Researcher: The target is the flagellar protein FlbD from Actinomycetota: MIIVHRLKGEQFFLNADLVESVESTPDTVVTLVDGRRMVVSDTPQEIAQRVVEFRAAILVSASQLRDEHGGSVVSLRPDDGFAP

The starting nanobody is: QVQLVESGGGLVQAGGSLRLSCAASGRTISTYGVGWFRQAQGKEREFVATINSSGDSTYYTNSVKGRFTISRDDATNTVYLQMNSLKPEDTAIYYCAAIEDTDMGLIVNSPGYDYWGQGTQVTVSS

Predicted structure:
């Protein structure tokens, strides 16, 4: 789900997987896979960026869950005065 | 289930005004988004204006912005299209249409609307 905005600035959540296309003429029109066309105030670039940010946030959350539940880091300390 | 009847069409001189009404019956219109579409002779039906179920969001095709105003009165179960500064190119059959509101953006194409009225003729003479 990504946040998009109605023309008056109200937020709503859009399931990006239902989006067929996004175009600007000059207002942004989102075509859904069921054939409906809806108007939003976000630009196509803003919508695309939010999809990227959402997927990036999922990856960060997954990485944090792995760190909390799993990984051990073995710390190697060299002897006095020498590294590697 | 919801039935829509347009009224208020007629003949008007260029620069004049008309107000179209879309009266709903069978069910309250309060949970529906409503759109106006028009079809000139020999042309495809085109989007004119739409209003969401709460009435706080509207959208207009560019050729009517600043001249047409869509509004709704849920107490009388009616949606209006105020048409000012009419031009001969506004001559068409005007249809109202309804869709159950989905908490999404305004729908601006005719396949997106489930319920349709029979239409009212608007003729603008030069």
């Amino acid at each position: 789900m990504i946040i998009v905005h109605r023309l008056k600035g109200e937020q709503f959540f859009l399931n990006a997987d239902l989006v067929e296309s996004v175009e600007s003429t000059p207002d942004t029109v989102v075509t859904l896979v069921d054939g409906r066309r809806m108007v939003v105030s976000d630009t196509p670039q803003e919508i695309a960026q939010r999809v990227v940010e959402f997927r990036a946030a999922i990856l960060v959350s997954a990485s944090q869950l792995r760190d909390e539940h799993g990984g051990s880091v073995v710390s190697l300390r060299p002897d006095d005065g020498f590294a590697p | 289930q919801v039935q829509l009847v347009e009224s208020g069409g007629g003949l008007v001189q260029a620069g004049g005004s008309l107000r179209l009404s879309c009266a709903a019956s069978g069910r309250t219109i309060s949970t529906y988004g409503v759109g106006w579409f028009r079809q000139a002779q020999g042309k495809e039906r085109e989007f004119v204006a739409t209003i969401n179920s709460s009435g706080d969001s509207t959208y207009y095709t560019n050729s009517v912005k600043g001249r047409f105003t869509i509004s709704r009165d849920d107490a009388t179960n009616t949606v209006y299209l105020q048409m000012n500064s009419l031009k001969p190119e506004d001559t068409a059959i005007y249809y109202c249409a309804a869709i159950e509101d989905t908490d999404m953006g305004l729908i601006v194409n005719s396949p997106g609307y489930d319920y349709w009225g029979q239409g009212t003729q608007v003729t603008v003479s030069s």

Modeller: Every structure and effect on binding here is a computed prediction, presumably a reasonable guess, and none is measured.

Researcher: Numbering sequentially along each chain, what does the nanobody mutation p.Val108Ile do in CDR3?

Modeller: The modelled interface improves. Valine forms a backbone hydrogen bond with target Arg37 and rests against Arg37 and Val39. Isoleucine keeps all this and also reaches target Val29, so its extra carbon probably fills the hydrophobic patch better. This variant becomes the template, the design on which further mutations are made.

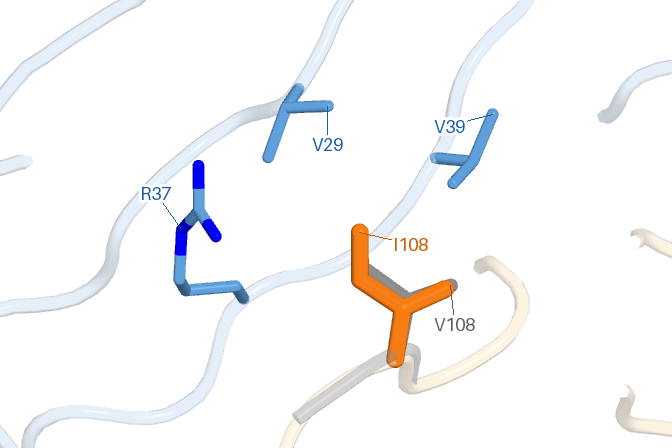
Binder p.Val108Ile with target Val29, Arg37 and Val39, showing the old side chain in gray, the new in orange and target residues in blue. Dashes in these pictures mark polar contacts in a single prediction; the description keeps to bonds found in a majority of the models.

Researcher: What about p.Asp56Gly in CDR2?

Modeller: The modelled interface deteriorates. Asp56 touches target Lys8 and hydrogen-bonds to it through a backbone group, though it sits near the like charge of target Glu10. With glycine, no reliable pose emerges. Lost packing or a looser loop may outweigh any relief from repulsion. Asp56 stays.

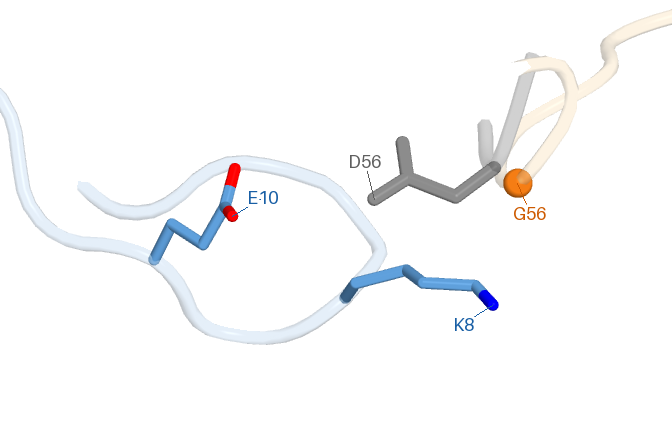
Binder p.Asp56Gly beside target Lys8 and Glu10.

Researcher: How does p.Met104Gln in CDR3 fare?

Modeller: The modelled interface is about the same. Methionine lies against target Phe12 and Met38, with a backbone hydrogen bond to Arg6. Glutamine, similar in length but polar, keeps that bond and the Phe12 contact while losing Met38, which suggests the latter contact is dispensable. The template retains methionine.

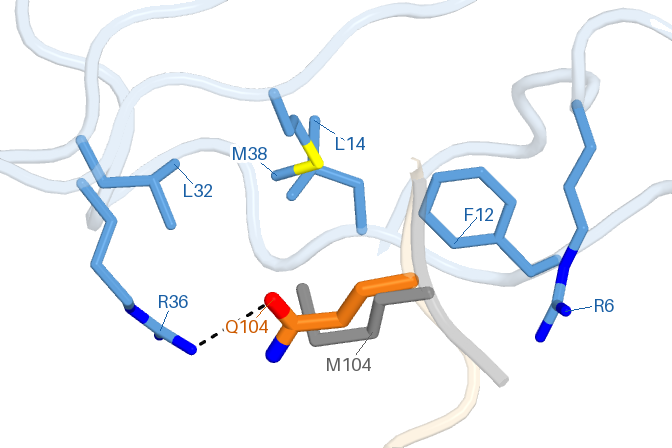
Binder p.Met104Gln among target residues including Arg6, Phe12 and Met38.

Researcher: And p.Ile108Tyr in CDR3?

Modeller: The modelled interface deteriorates sharply. Isoleucine's fit against target Val29, Arg37 and Val39 gives way to an uncertain placement. The aromatic ring is probably too bulky to sit there while the backbone pairs with Arg37, and isoleucine remains.

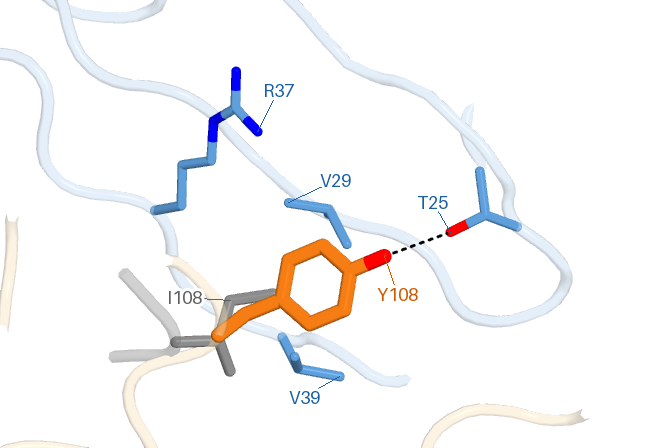
Binder p.Ile108Tyr with target Thr25, Val29, Arg37 and Val39.

Researcher: What happens next door with p.Asn109Gln?

Modeller: There is a large deterioration in the modelled interface. Asn109 hydrogen-bonds to the backbone of target Gly35 and Arg37 and nestles against Arg36 and Arg37. The glutamine variant cannot be placed with confidence. It offers the same amide, but an extra methylene may push that group past its partners. The template is unchanged.

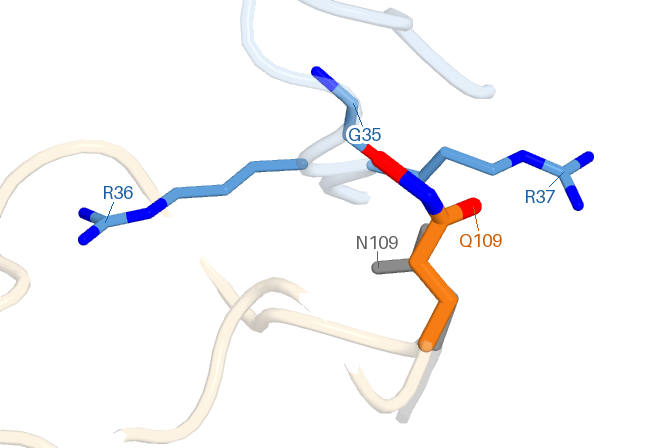
Binder p.Asn109Gln next to target Gly35, Arg36 and Arg37.

Researcher: Further along CDR3, what does p.Gly112Lys do?

Modeller: The modelled interface deteriorates severely. Glycine only grazes target Arg36, and lysine leaves no dependable pose. A long, positive side chain could crowd or repel that arginine, or the loop may need glycine's backbone freedom. Glycine is kept.

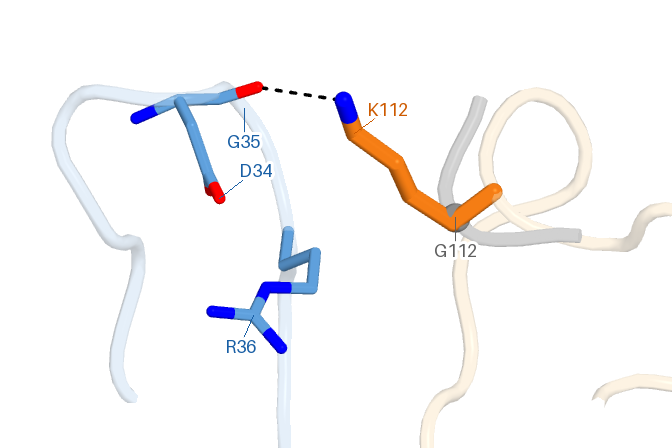
Binder p.Gly112Lys near target Asp34, Gly35 and Arg36.

Researcher: How about p.Tyr59Phe in CDR2?

Modeller: The modelled interface holds roughly steady. Tyrosine contacts target Leu7, Asp27 and Val39 and hydrogen-bonds to Asp27. Phenylalanine lacks the hydroxyl and loses the bond, but preserves the packing, so the ring seems to be what matters. Tyr59 stays in the template.

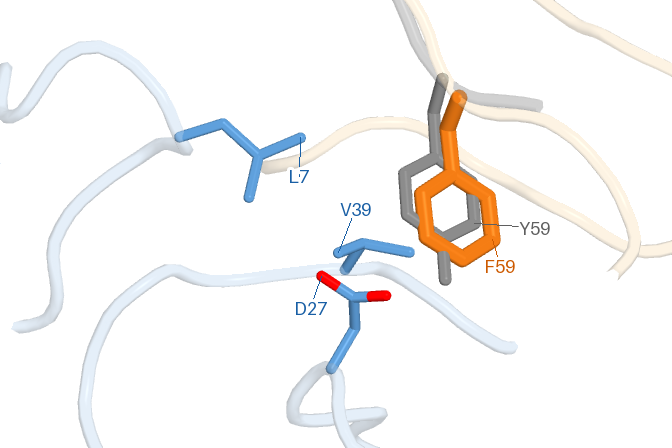
Binder p.Tyr59Phe with target Leu7, Asp27 and Val39.

Researcher: What comes of p.Ile108Gln in CDR3?

Modeller: It makes the modelled interface deteriorate greatly. Where isoleucine covers target Val29, Arg37 and Val39, the glutamine variant has no trustworthy arrangement. A flexible, polar amide is presumably a poor partner for valines and the hydrocarbon stem of an arginine. Isoleucine is retained.

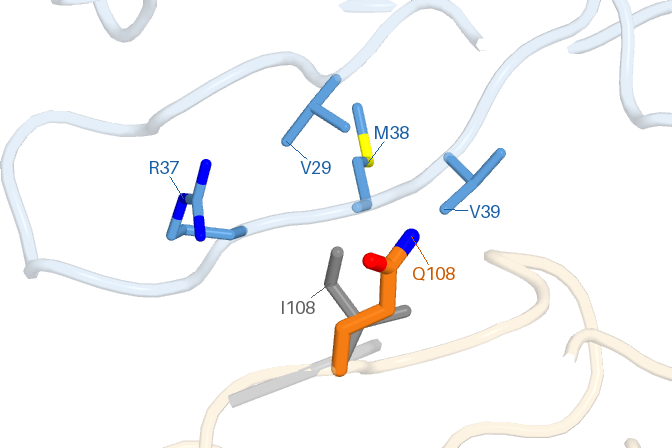
Binder p.Ile108Gln laid onto the template's pose, with target Val29, Arg37, Met38 and Val39.

Researcher: And p.Leu106Asp, in the same loop?

Modeller: The modelled interface deteriorates steeply, so leucine stays. Leu106 makes a backbone-to-backbone hydrogen bond with target Val39, while the aspartate variant has no well-defined pose. Aspartate could in principle make that bond too, so the contact alone doesn't explain the result. Perhaps a charge here unsettles the loop.

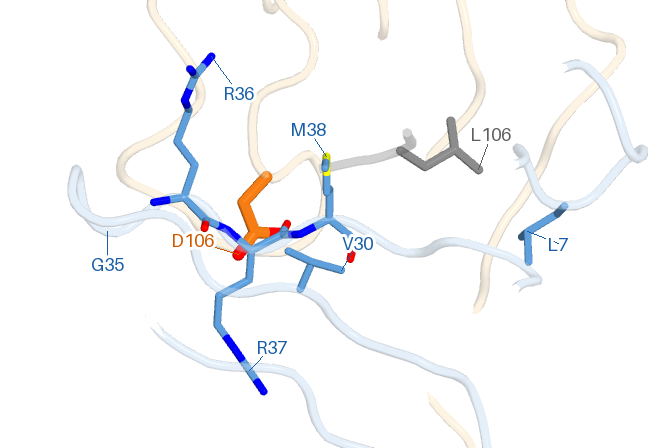
Binder p.Leu106Asp overlaid on the template's pose, with target residues including Leu7, Arg37 and Met38.

Researcher: What does p.Asn109Asp do in CDR3?

Modeller: Here the modelled interface deteriorates heavily. Asparagine's hydrogen bonds to the backbone of target Gly35 and Arg37 give way to an unresolved placement. Aspartate is nearly the same shape, but its side chain cannot donate a hydrogen bond to a backbone carbonyl. That may matter more than any attraction to the nearby target arginines. The mutation is dropped.

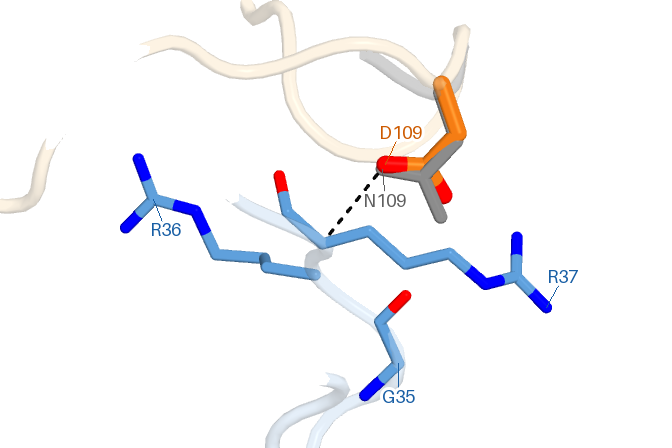
Binder p.Asn109Asp beside target Gly35, Arg36 and Arg37.

Researcher: Back in CDR2, how does p.Tyr59Asn fare?

Modeller: The modelled interface deteriorates by a wide margin. Tyrosine spans target Leu7, Asp27 and Val39, whereas asparagine yields no convincing pose. Since phenylalanine is tolerated, the likely cause is loss of the broad ring, which a short polar group cannot replace. Tyrosine remains.

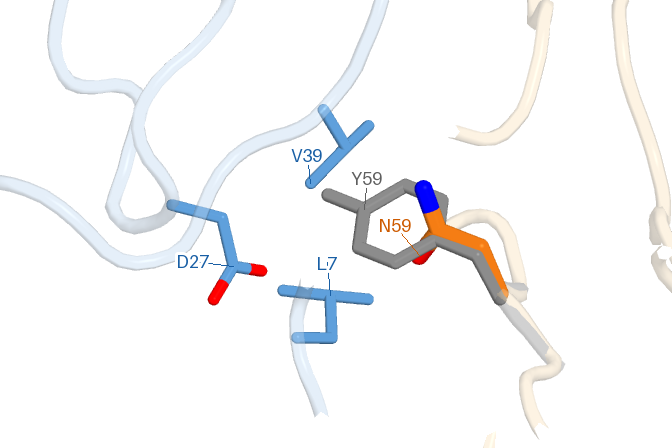
Binder p.Tyr59Asn superimposed on the template's pose, with target Leu7, Asp27 and Val39.

Researcher: What about p.Gly112Ser in CDR3?

Modeller: The modelled interface deteriorates, though less than with lysine. Glycine's light brush with target Arg36 again gives way to an uncertain pose. Serine is small and neutral, so charge cannot explain both variants. Tight space or a backbone shape that suits glycine would fit both. The template keeps Gly112.

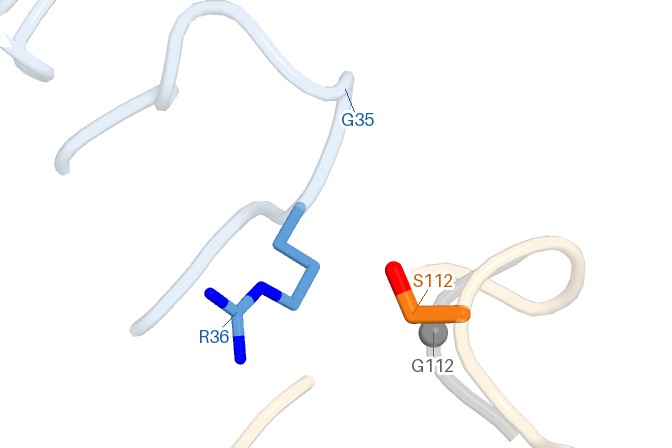
Binder p.Gly112Ser near target Gly35 and Arg36.

Researcher: What is the effect of p.Asp103Gly in CDR3?

Modeller: It improves the modelled interface. Both residues make a backbone hydrogen bond with target Arg6, so the contacts don't account for the gain. Glycine might let the loop settle with less strain. Gly103 joins Ile108 in the template.

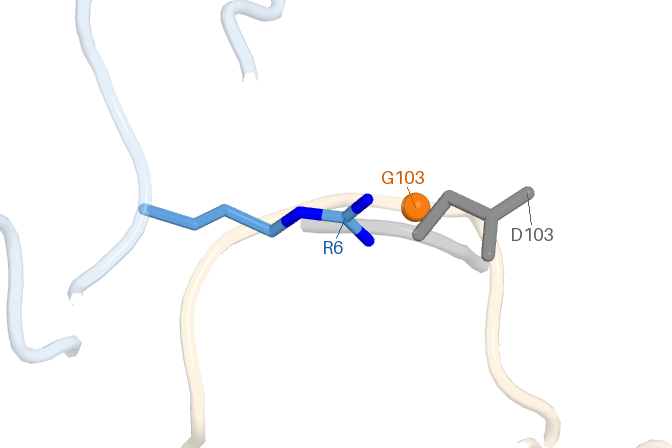
Binder p.Asp103Gly with target Arg6.

Researcher: And p.Asn109Ser, also in CDR3?

Modeller: The modelled interface improves. Serine gives up asparagine's hydrogen bond to target Gly35, but keeps the bond to the Arg37 backbone and the packing against Arg36 and Arg37. Binder Pro111 now also meets target Gly35 and Arg36. Serine is shorter than glutamine and, unlike aspartate, a neutral donor, so it may hold the backbone while letting the loop draw closer. It is carried forward.

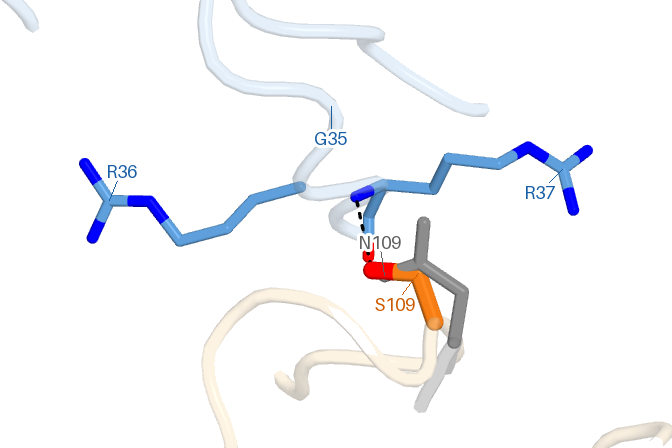
Binder p.Asn109Ser alongside target Gly35, Arg36 and Arg37.

Researcher: What happens with p.Gly103Tyr in that loop?

Modeller: This variant's modelled interface deteriorates. The backbone hydrogen bond to target Arg6 persists, and binder Met104 even gains one to the same residue, so the contacts offer no explanation. Glycine outperforming both aspartate and tyrosine suggests that smallness or flexibility helps here. Gly103 stays.

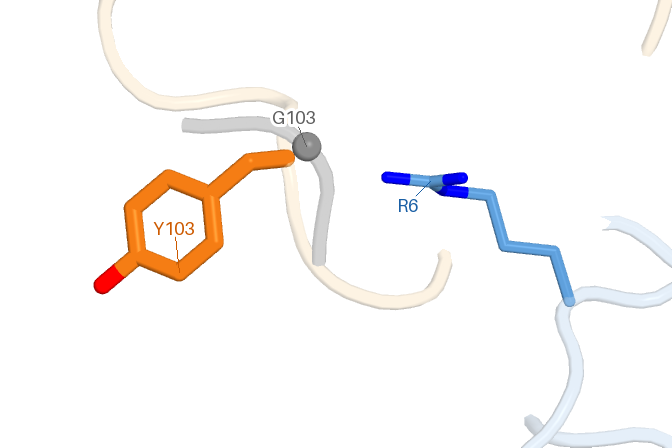
Binder p.Gly103Tyr beside target Arg6.

Researcher: How does p.Ser57Glu in CDR2 fare?

Modeller: It brings an improvement in the modelled interface. Serine scarcely reaches target Lys8. Glutamate lies against target Arg6 and Lys8, forms a salt bridge with Arg6 and hydrogen-bonds to the backbone of Leu7 and Lys8. Its length and negative charge appear to suit this basic stretch, enough to offset the loss of binder Gly103's bond to target Arg6. Glu57 enters the template.

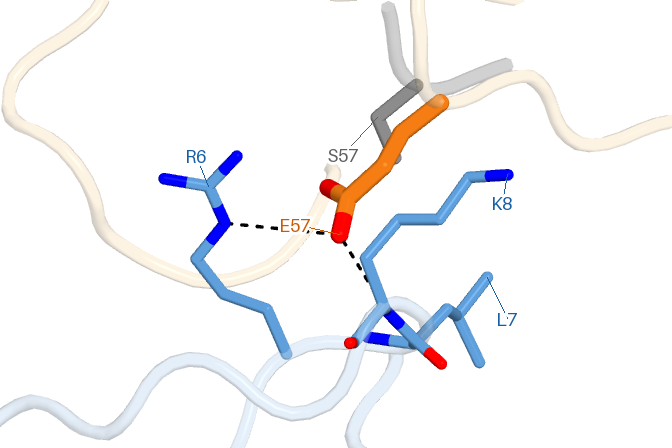
Binder p.Ser57Glu with target Arg6, Leu7 and Lys8.

Researcher: Which design is best overall?

Modeller: The one combining p.Ser57Glu, p.Asp103Gly, p.Val108Ile and p.Asn109Ser. Its modelled interface is greatly improved over the start and is predicted with confidence. Its sequence is: QVQLVESGGGLVQAGGSLRLSCAASGRTISTYGVGWFRQAQGKEREFVATINSSGDETYYTNSVKGRFTISRDDATNTVYLQMNSLKPEDTAIYYCAAIEDTGMGLIISSPGYDYWGQGTQVTVSS

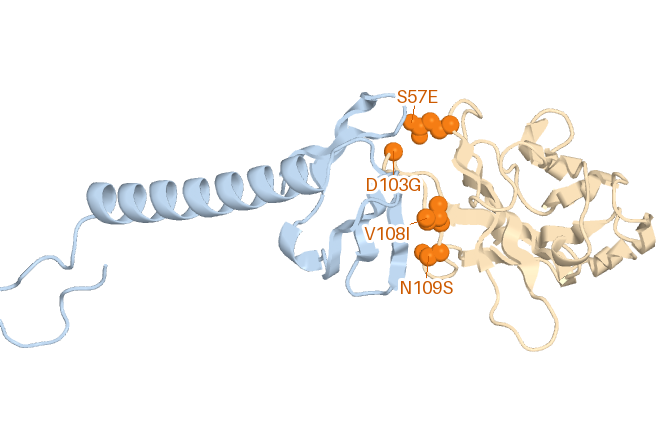
The final complex, with the target in pale blue, the binder in pale orange and side chains that differ from the start as orange spheres.

Researcher: What does this target want from a binder?

Modeller: The predictions favor a CDR3 that pairs with the target's strand, the backbones of binder Leu106 and Ile108 bonding to target Val39 and Arg37. Along it they favor a medium-sized, branched hydrophobic residue at binder position 108 and a small, neutral hydrogen-bond donor at 109, with glycine at 103 and 112. Binder Met104, Ile107 and Pro111 add packing, and glutamine is tolerated at 104.

In CDR2, they favor glutamate at 57 for the target's Arg6 to Lys8 stretch, aspartate over glycine at 56, and an aromatic ring at 59, with or without a hydroxyl. The binder's framework Lys65 forms a salt bridge with target Asp27, though no variant tests its worth.

The changes to avoid most, for predicted binding, are a bulky ring or polar amide at 108, a longer or acidic side chain at 109, aspartate at 106, lysine at 112 and a short polar residue in place of the ring at 59.